Researcher: How does a small helical binder cover exposed aromatic side chains while also suiting the lysines and acidic residues around them? That is the problem at this site on the terminase small subunit from Bdelloidea.

The target sequence is MTDNTRRMISEWLHQVKYNHVGETKRKFYADLCHAKAVIKVAAADSKVSEQTRQWVIGYSAAMGAPEEVLDLTEKYKPLVEDGTVPFHSKSGLDHARYGQLWLFYDGFRAAIGGEELSPEKTTAIYAQAKKMIIDEEKIKQIEEIVDKEEKLRKRRLELLFPNGVGTAIREVAAEK

The starting minibinder is MDPKLQKVIDLINMIIDSVQDYDALAKRGDDNDPEILEDILEYIDDLTPDLAEAIADYIEANQ

The predicted pose of the binder on its target:
């Protein structure tokens, strides 16, 4: 992928997802730290699905992360047995480009990864937020927003592609 | 585990993890953006005062 194409994708995503027009380039290690922290949040119950990894890698690529960041993200294994929490960013670190609430929003989205979020994983994610001294009410609001967004996304897909987009594509091809 | 000790361990692990990232990227050779290695060193440097404070807090609590 060319640098210009990667820039165009990143600018588009920032505009449609965050209403941002302007510079989108971040420090590359901040991108890696965020990606690893998101995976660690999604692995709060010591389980990381392939869908979760694909979500994080794909999202990071679209946000403009370079290949070396994506390679390390793919290989990252959150340490299940060490009991640590992600300290990717804490309030007051000038070099962390991502906030803690953004981290947990991305964490919930990655944990879903196209599946439903289990109560066990949800409980574990809240325990991590508590260890990081994050306002629990804010985390509850984030979970509620993610749940509503996912429900609306599914409704849209049911309307547009009642048999799935793959089936719609195959049906058009067969009509030839 | 003592929350103050856990914080010390977490900060040590974050630093170790960042050193491992540095080593892994350095082994890729010249394919890296040169700024990413500098960013890692800056991140480690930012964690050092936090670790020192966490250690002091733990020691004080156990006097």
């Amino acid at each position: 992928m060319t640098d210009n194409t990667r820039r165009m994708i990143s600018e588009w995503l920032h505009q449609v997802k965050y209403n941002h027009v302007g510079e989108t380039k971040r420090k590359f290690y901040a991108d890696l730290c965020h990606a690893k922290a998101v995976i660690k949040v999604a692995a709060a119950d010591s389980k990381v699905s392939e869908q979760t990894r694909q979500w994080v890698i794909g999202y990071s690529a679209a946000m403009g992360a370079p290949e070396e960041v994506l390679d390390l993200t793919e290989k990252y294994k959150p340490l299940v047995e060490d009991g640590t929490v992600p300290f990717h960013s804490k309030s007051g670190l000038d070099h962390a480009r991502y906030g803690q609430l953004w981290l947990f929003y991305d964490g919930f989205r990655a944990a879903i990864g196209g599946e439903e979020l289990s109560p066990e994983k949800t409980t574990a994610i809240y325990a991590q937020a508590k260890k990081m001294i994050i306002d629990e009410e804010k985390i509850k609001q984030i979970e509620e927003i993610v749940d509503k967004e996912e429900k609306l996304r599914k409704r849209r897909l049911e309307l547009l592609f009642p048999n799935g987009v793959g089936t719609a594509i195959r049906e058009v091809a067969a009509e030839k | 585990m003592d929350p103050k000790l856990q914080k010390v361990i977490d900060l040590i692990n974050m630093i170790i993890d960042s050193v491992q990232d540095y080593d892994a990227l350095a082994k890729r050779g010249d394919d890296n953006d040169p700024e990413i290695l500098e960013d890692i060193l800056e991140y480690i440097d930012d964690l050092t005062p936090d670790l020192a404070e966490a250690i002091a807090d733990y020691i004080e609590a156990n006097q």

Modeller: Every structure and every effect on binding here is a computed judgement of a modelled interface, with nothing measured. Each round is compared with the baseline, the best design so far.

Researcher: Binder L25, in the first helix, rests against target E68 and L72. Would L25->K be a gain or a loss for binding?

Modeller: A predicted loss. The variant has no reliable placement on the target, so its contacts are unknown. Lysine might seem a partner for E68, but its charge may be unwelcome beside the nonpolar L72.

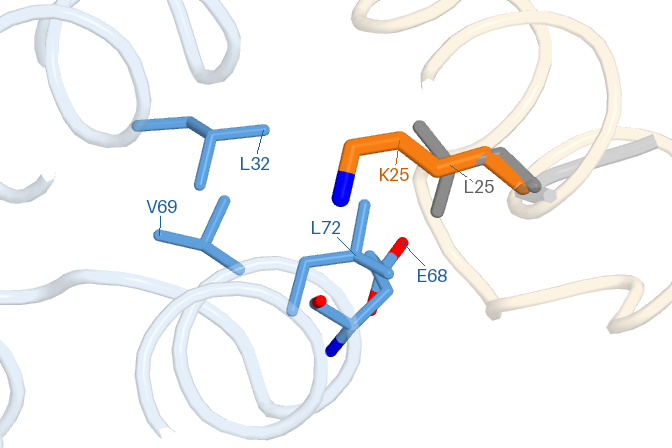
L25->K laid onto the earlier pose near target L32, E68, V69 and L72, with the old side chain gray, the new orange and target residues blue. Each close-up shows one of several predicted models, with close polar atoms joined by dashes; the text counts only contacts that most of the models share.

Researcher: Binder D30 sits in a loop, with no stable target contact. Is D30->G something I'd regret ordering?

Modeller: No, predicted binding improves, and this becomes the baseline. Glycine only grazes target E68, but binder D31 and N32 take over backbone hydrogen bonding to E68 from D33, and N32 adds a further hydrogen bond. Glycine's flexibility probably lets the loop settle, and removing an acid near E68 may help.

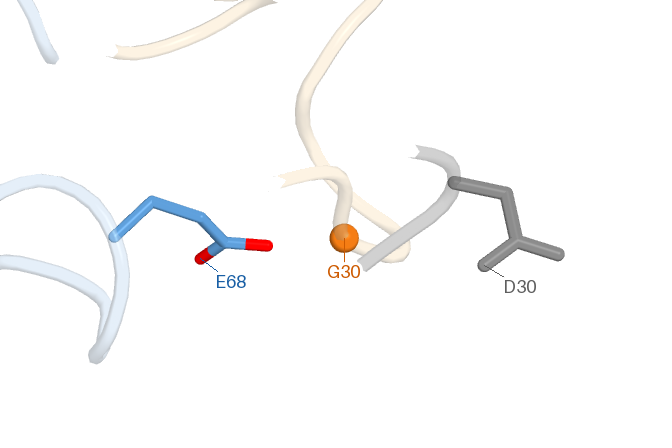
D30->G near target E68, with the old binder laid onto the new pose.

Researcher: Binder E35, in the second helix, forms a salt bridge with target K25 and leans on F28. What happens to binding with E35->W?

Modeller: It is predicted to go down. Tryptophan finds no lasting contact, and binder D31 and N32 lose their hydrogen bonds to target E68. The bulky ring apparently cannot lie where glutamate does.

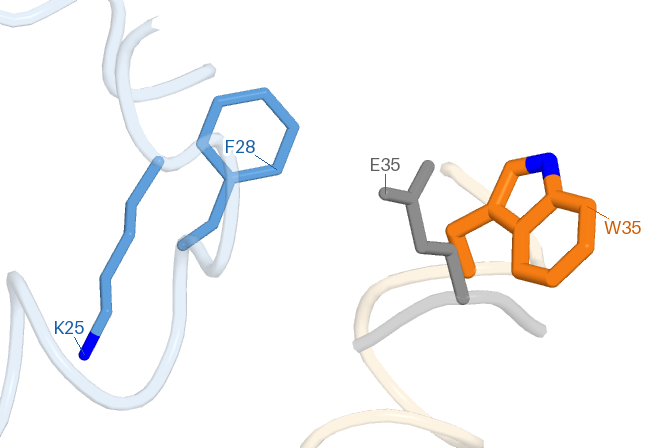
E35->W with target K25 and F28.

Researcher: Binder N32, starting the second helix, touches target F28 and hydrogen bonds to E68. Evaluate N32->L: better binder, worse or equivalent?

Modeller: Worse, by prediction. Leucine still touches E68, but the hydrogen bonds from this position and binder D31 disappear. Binder L25 and I40 gain packing on target F28, which seemingly cannot replace a polar amide.

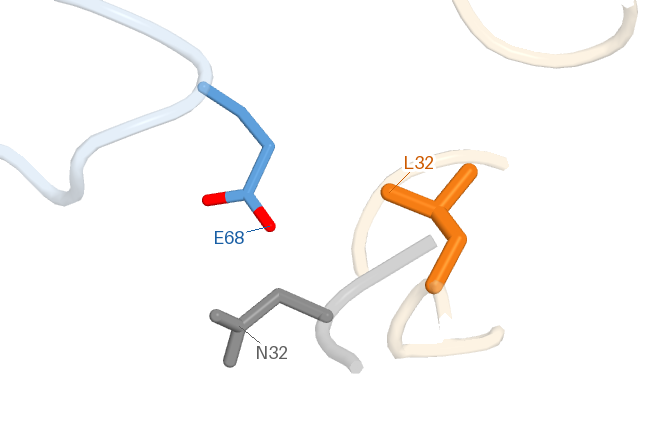
N32->L near target E68, with the old binder laid onto the new pose.

Researcher: Back at binder E35, against target K25 and F28, would E35->D be a gain or a loss?

Modeller: A computed loss. Aspartate keeps the charge but holds neither contact, probably because it is a carbon shorter. Hydrogen bonding to target E68 also reverts from binder D31 and N32 to D33.

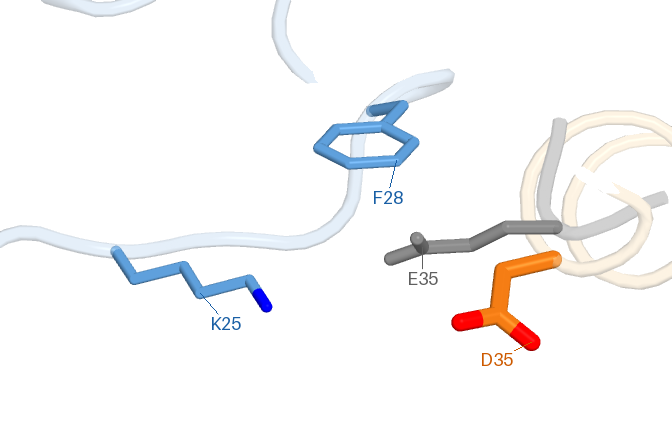
E35->D with target K25 and F28.

Researcher: In the first helix, binder D21 hydrogen bonds to target Y29 and pairs with K36. In the second, binder Y43 lies against target Y29 and C33, while binder L47 has no regular partner. Would I regret ordering D21->N, Y43->F and L47->D together?

Modeller: Probably; predicted binding gets far worse, and no dependable complex emerges. Losing the charge facing K36 is one plausible cause, but the missing tyrosine hydroxyl or the new acid could also be responsible.

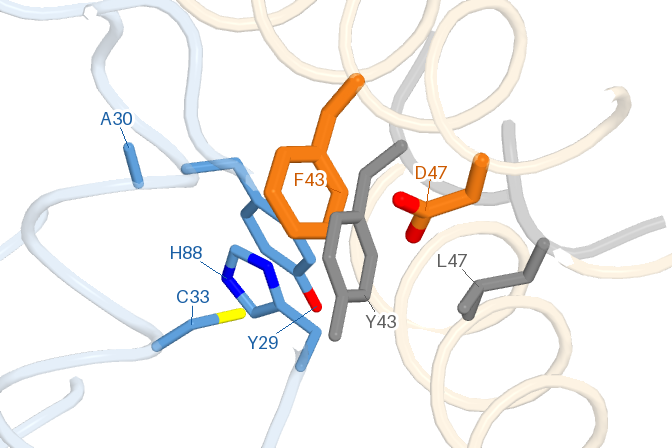
Y43->F and L47->D with target Y29, A30, C33 and H88.

Researcher: Binder Q6 brushes target G83, and binder R28, also in the first helix, forms salt bridges with target E67 and D71. Binder D39, in the second, touches target K27 and Y29 and hydrogen bonds to the F28 backbone. What happens with Q6->A, R28->S and D39->N?

Modeller: Modelled binding falls sharply, leaving the binder's position uncertain. Serine cannot replace arginine's salt bridges, which may matter, but this round cannot separate the swaps.

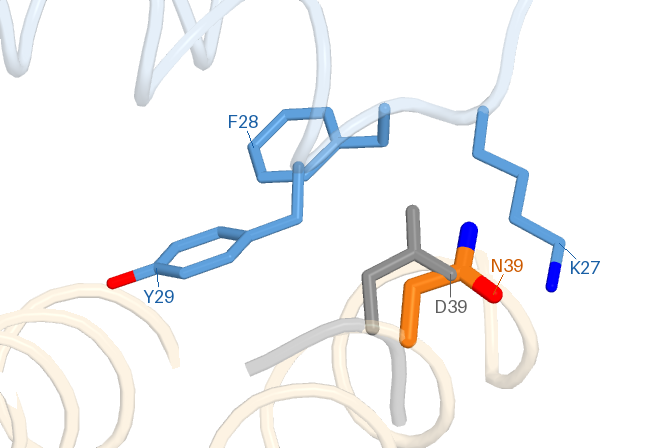
D39->N with target K27, F28 and Y29.

Researcher: Binder D10, in the first helix, skims target G83, T84 and V85. Binder L25 meets target E68 and L72, and binder D39 holds the target's F28 backbone. How do you evaluate D10->E, L25->Y and D39->K together?

Modeller: A far worse binder in the prediction, with no trustworthy pose. Lysine near target K27 could be repelled, and tyrosine could crowd the leucine's space, though neither effect is isolated.

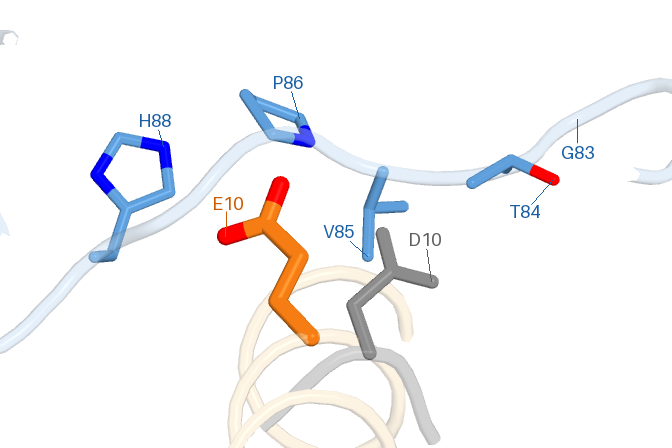
D10->E with target G83, T84, V85, P86 and H88.

Researcher: Given binder D10's light touch on that target loop, would D10->S alone be a gain or a loss?

Modeller: A predicted loss. Serine settles against target T84, and binder Q6, D21 and L47 gain packing, but the hydrogen bonds from binder D31 and N32 to target E68 vanish. The contacts don't explain that distant effect.

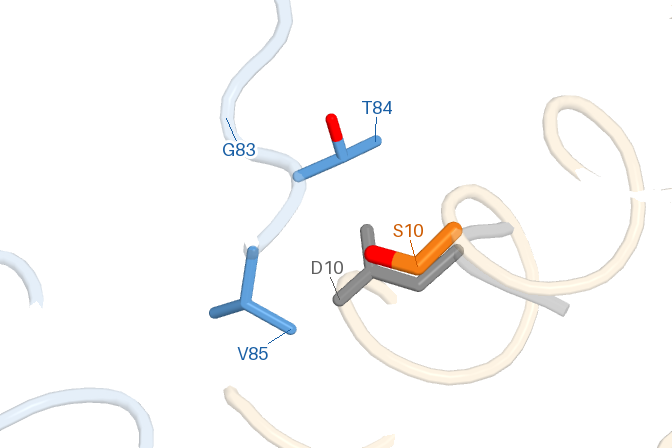
D10->S with target G83, T84 and V85.

Researcher: Binder D39 touches target K27 and Y29 and bonds to the F28 backbone. Is D39->E an order I'd regret?

Modeller: No, it improves computed binding and joins D30->G in the baseline. Glutamate still lies against K27 and now hydrogen bonds to the backbones of both F28 and Y29. The extra carbon probably brings the carboxylate within reach of both backbone NH groups.

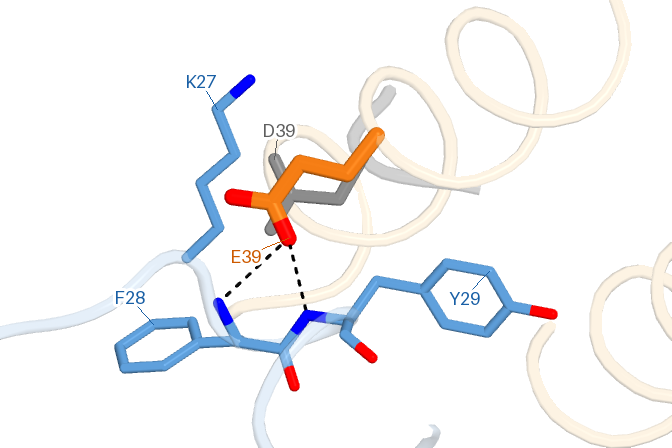
D39->E with target K27, F28 and Y29.

Researcher: Binder S18, in the first helix, hydrogen bonds to target Y29. What happens to binding with S18->L?

Modeller: It is expected to drop a long way. Leucine presses against Y29 without the hydrogen bond, and binder D21 picks up target L72. The tyrosine seems to need a small polar partner here more than added nonpolar surface.

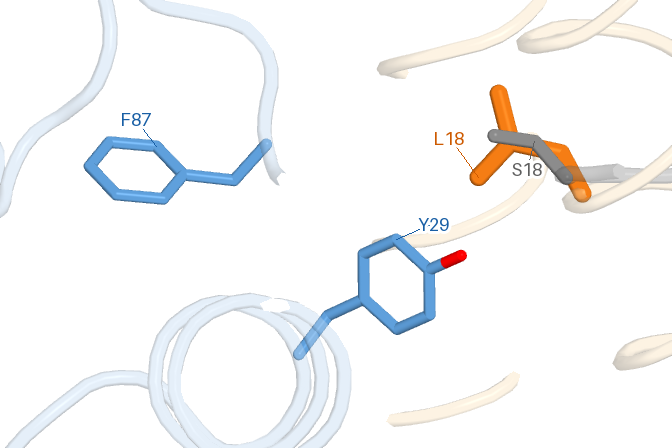
S18->L with target Y29 and F87.

Researcher: Binder D21 bonds to target Y29 and pairs with K36. Is D21->W better, worse or equivalent?

Modeller: A worse binder, as modelled. The pose shifts, and tryptophan spreads across target F28, Y29, L32 and L72. Aspartate's polar bonds go, binder D17 loses its salt bridge to target K36, and binder L25 loses its packing. The new contacts probably repay only part of that cost.

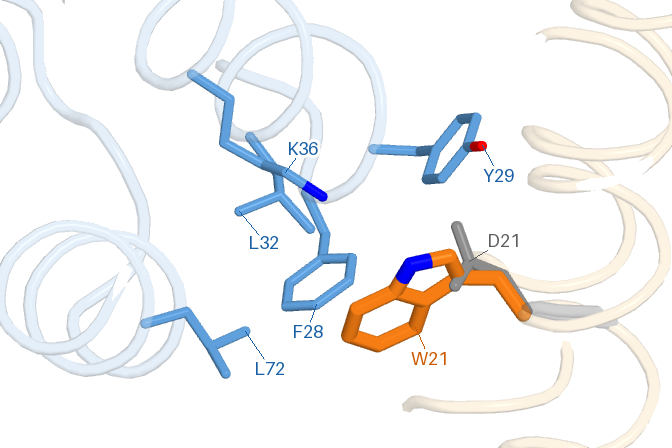
D21->W with target F28, Y29, L32, K36 and L72, the old binder laid onto the new pose.

Researcher: Would D21->E, keeping the charge that faces target Y29 and K36, be a gain or a loss?

Modeller: A large predicted loss, without a credible bound arrangement. Charge alone appears insufficient: aspartate's length may place its carboxylate where it can serve both partners, while glutamate overshoots.

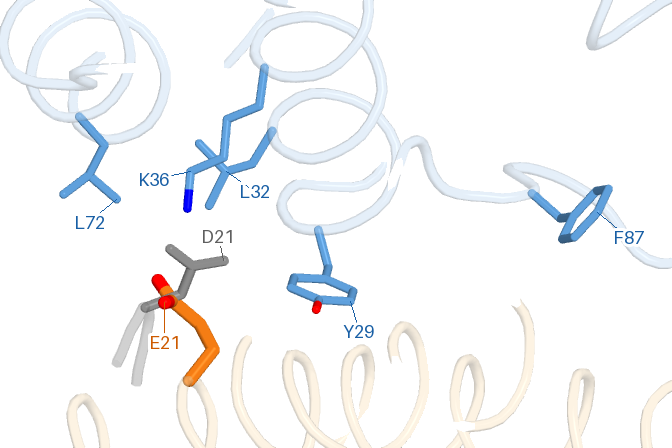
D21->E with target Y29, L32, K36, L72 and F87.

Researcher: Binder N32 packs against target F28 and E68 and hydrogen bonds to the latter. Would I regret N32->H?

Modeller: Probably; computed binding gets much worse. Histidine scarcely reaches E68, and backbone bonding to it passes from binder D31 to D33. Together with the leucine result, this suggests that asparagine's shape matters as well as its polarity.

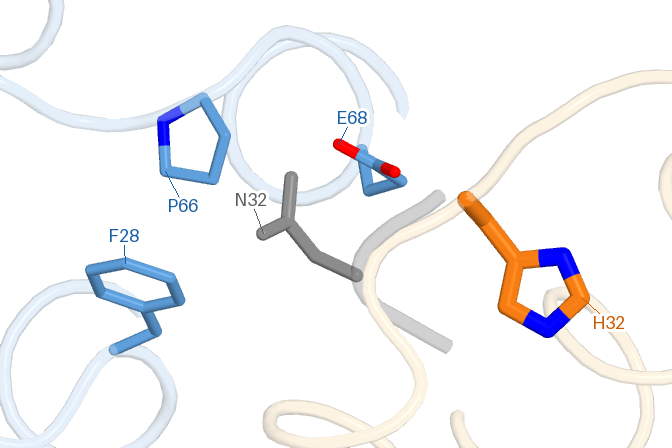
N32->H with target F28, P66 and E68.

Researcher: Binder D17, in the first helix, pairs with target K36. In the second, binder D33 sits near the like charge of target E68, and binder E35 contacts target K25 and F28. What happens with D17->E, D33->A and E35->Q?

Modeller: Predicted binding goes up, and all three enter the baseline. E17 keeps the salt bridge, lies along target K36, Y76 and L79, and hydrogen bonds to Y76. A33 just brushes target E68, and Q35 keeps target F28 without the K25 bridge. Binder L25 lets go of target L72, and binder I36 of target E68. Longer reach and less repulsion may both help, but no single swap can take the credit.

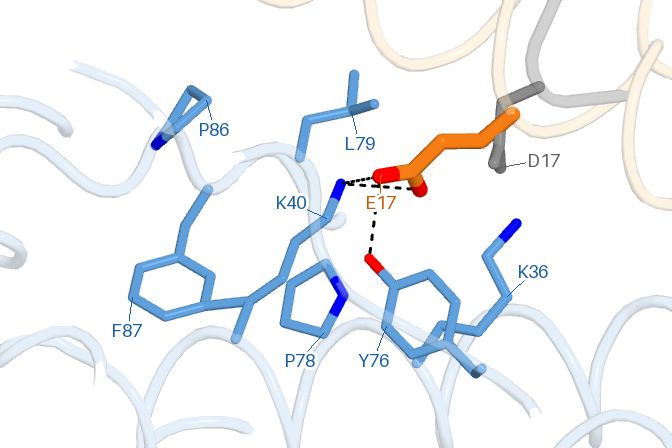
D17->E with target K36, K40, Y76, P78 and L79.

Researcher: Binder Q6 has no persistent target contact in this baseline. Evaluate Q6->D: better, worse or equivalent?

Modeller: About equivalent in predicted binding, so the baseline keeps glutamine. Aspartate finds no steady partner either, presumably because this position lies outside the interface.

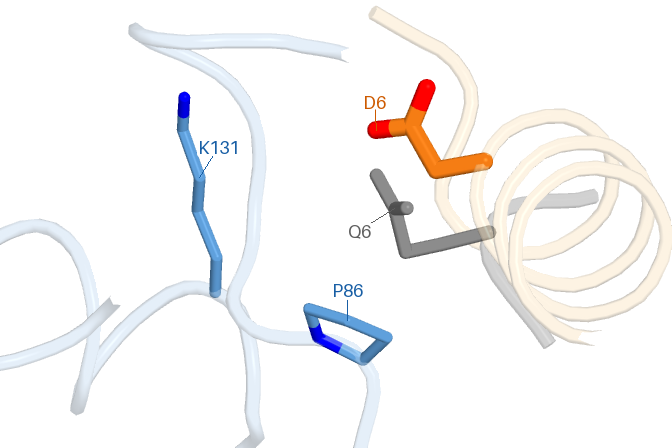
Q6->D with target P86 and K131.

Researcher: Which design comes out best overall?

Modeller: The one carrying D17->E, D30->G, D33->A, E35->Q and D39->E. It is predicted to bind far better than the start, with a confidently modelled interface.

Its sequence is MDPKLQKVIDLINMIIESVQDYDALAKRGGDNAPQILEEILEYIDDLTPDLAEAIADYIEANQ

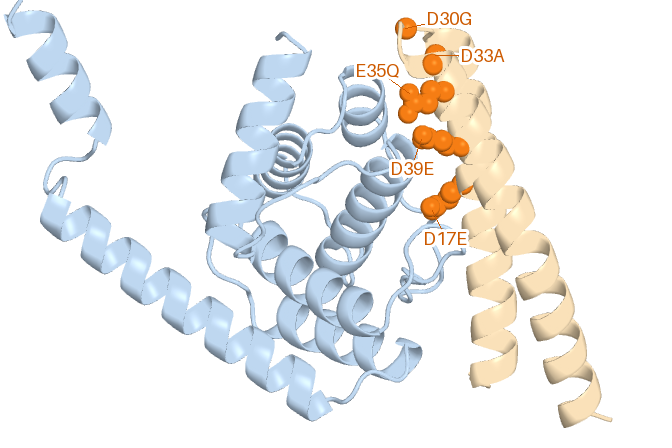
The whole final complex, with the target pale blue, the binder pale orange and side chains that differ from the start as orange spheres.

Researcher: So what does this target want from a binder?

Modeller: The predictions favor polar side chains of well-matched length around target F28 and Y29. On the binder, that means a small hydroxyl at 18 for target Y29, a short acid at 21 for target Y29 and K36, and a longer acid at 39 for the target backbone. Glutamate at 17 reaches target K36 and Y76, though its support comes from a combined round. Binder I36, I40 and Y43 supply packing on the aromatic patch, while binder R28 and E42 pair with target D71 and K27 respectively; none of these is tested alone.

Near target E68, the predictions favor binder glycine at 30, asparagine at 32, leucine at 25 and possibly an uncharged residue at 33. Binder position 35 seems to need the reach of glutamate or glutamine to meet target F28, more than it needs a charge. They disfavor trading hydrogen bonds for hydrophobic bulk at 18, 21 or 32, and treating aspartate and glutamate as interchangeable: the same extra carbon helps modelled binding at 39 and badly hurts it at 21.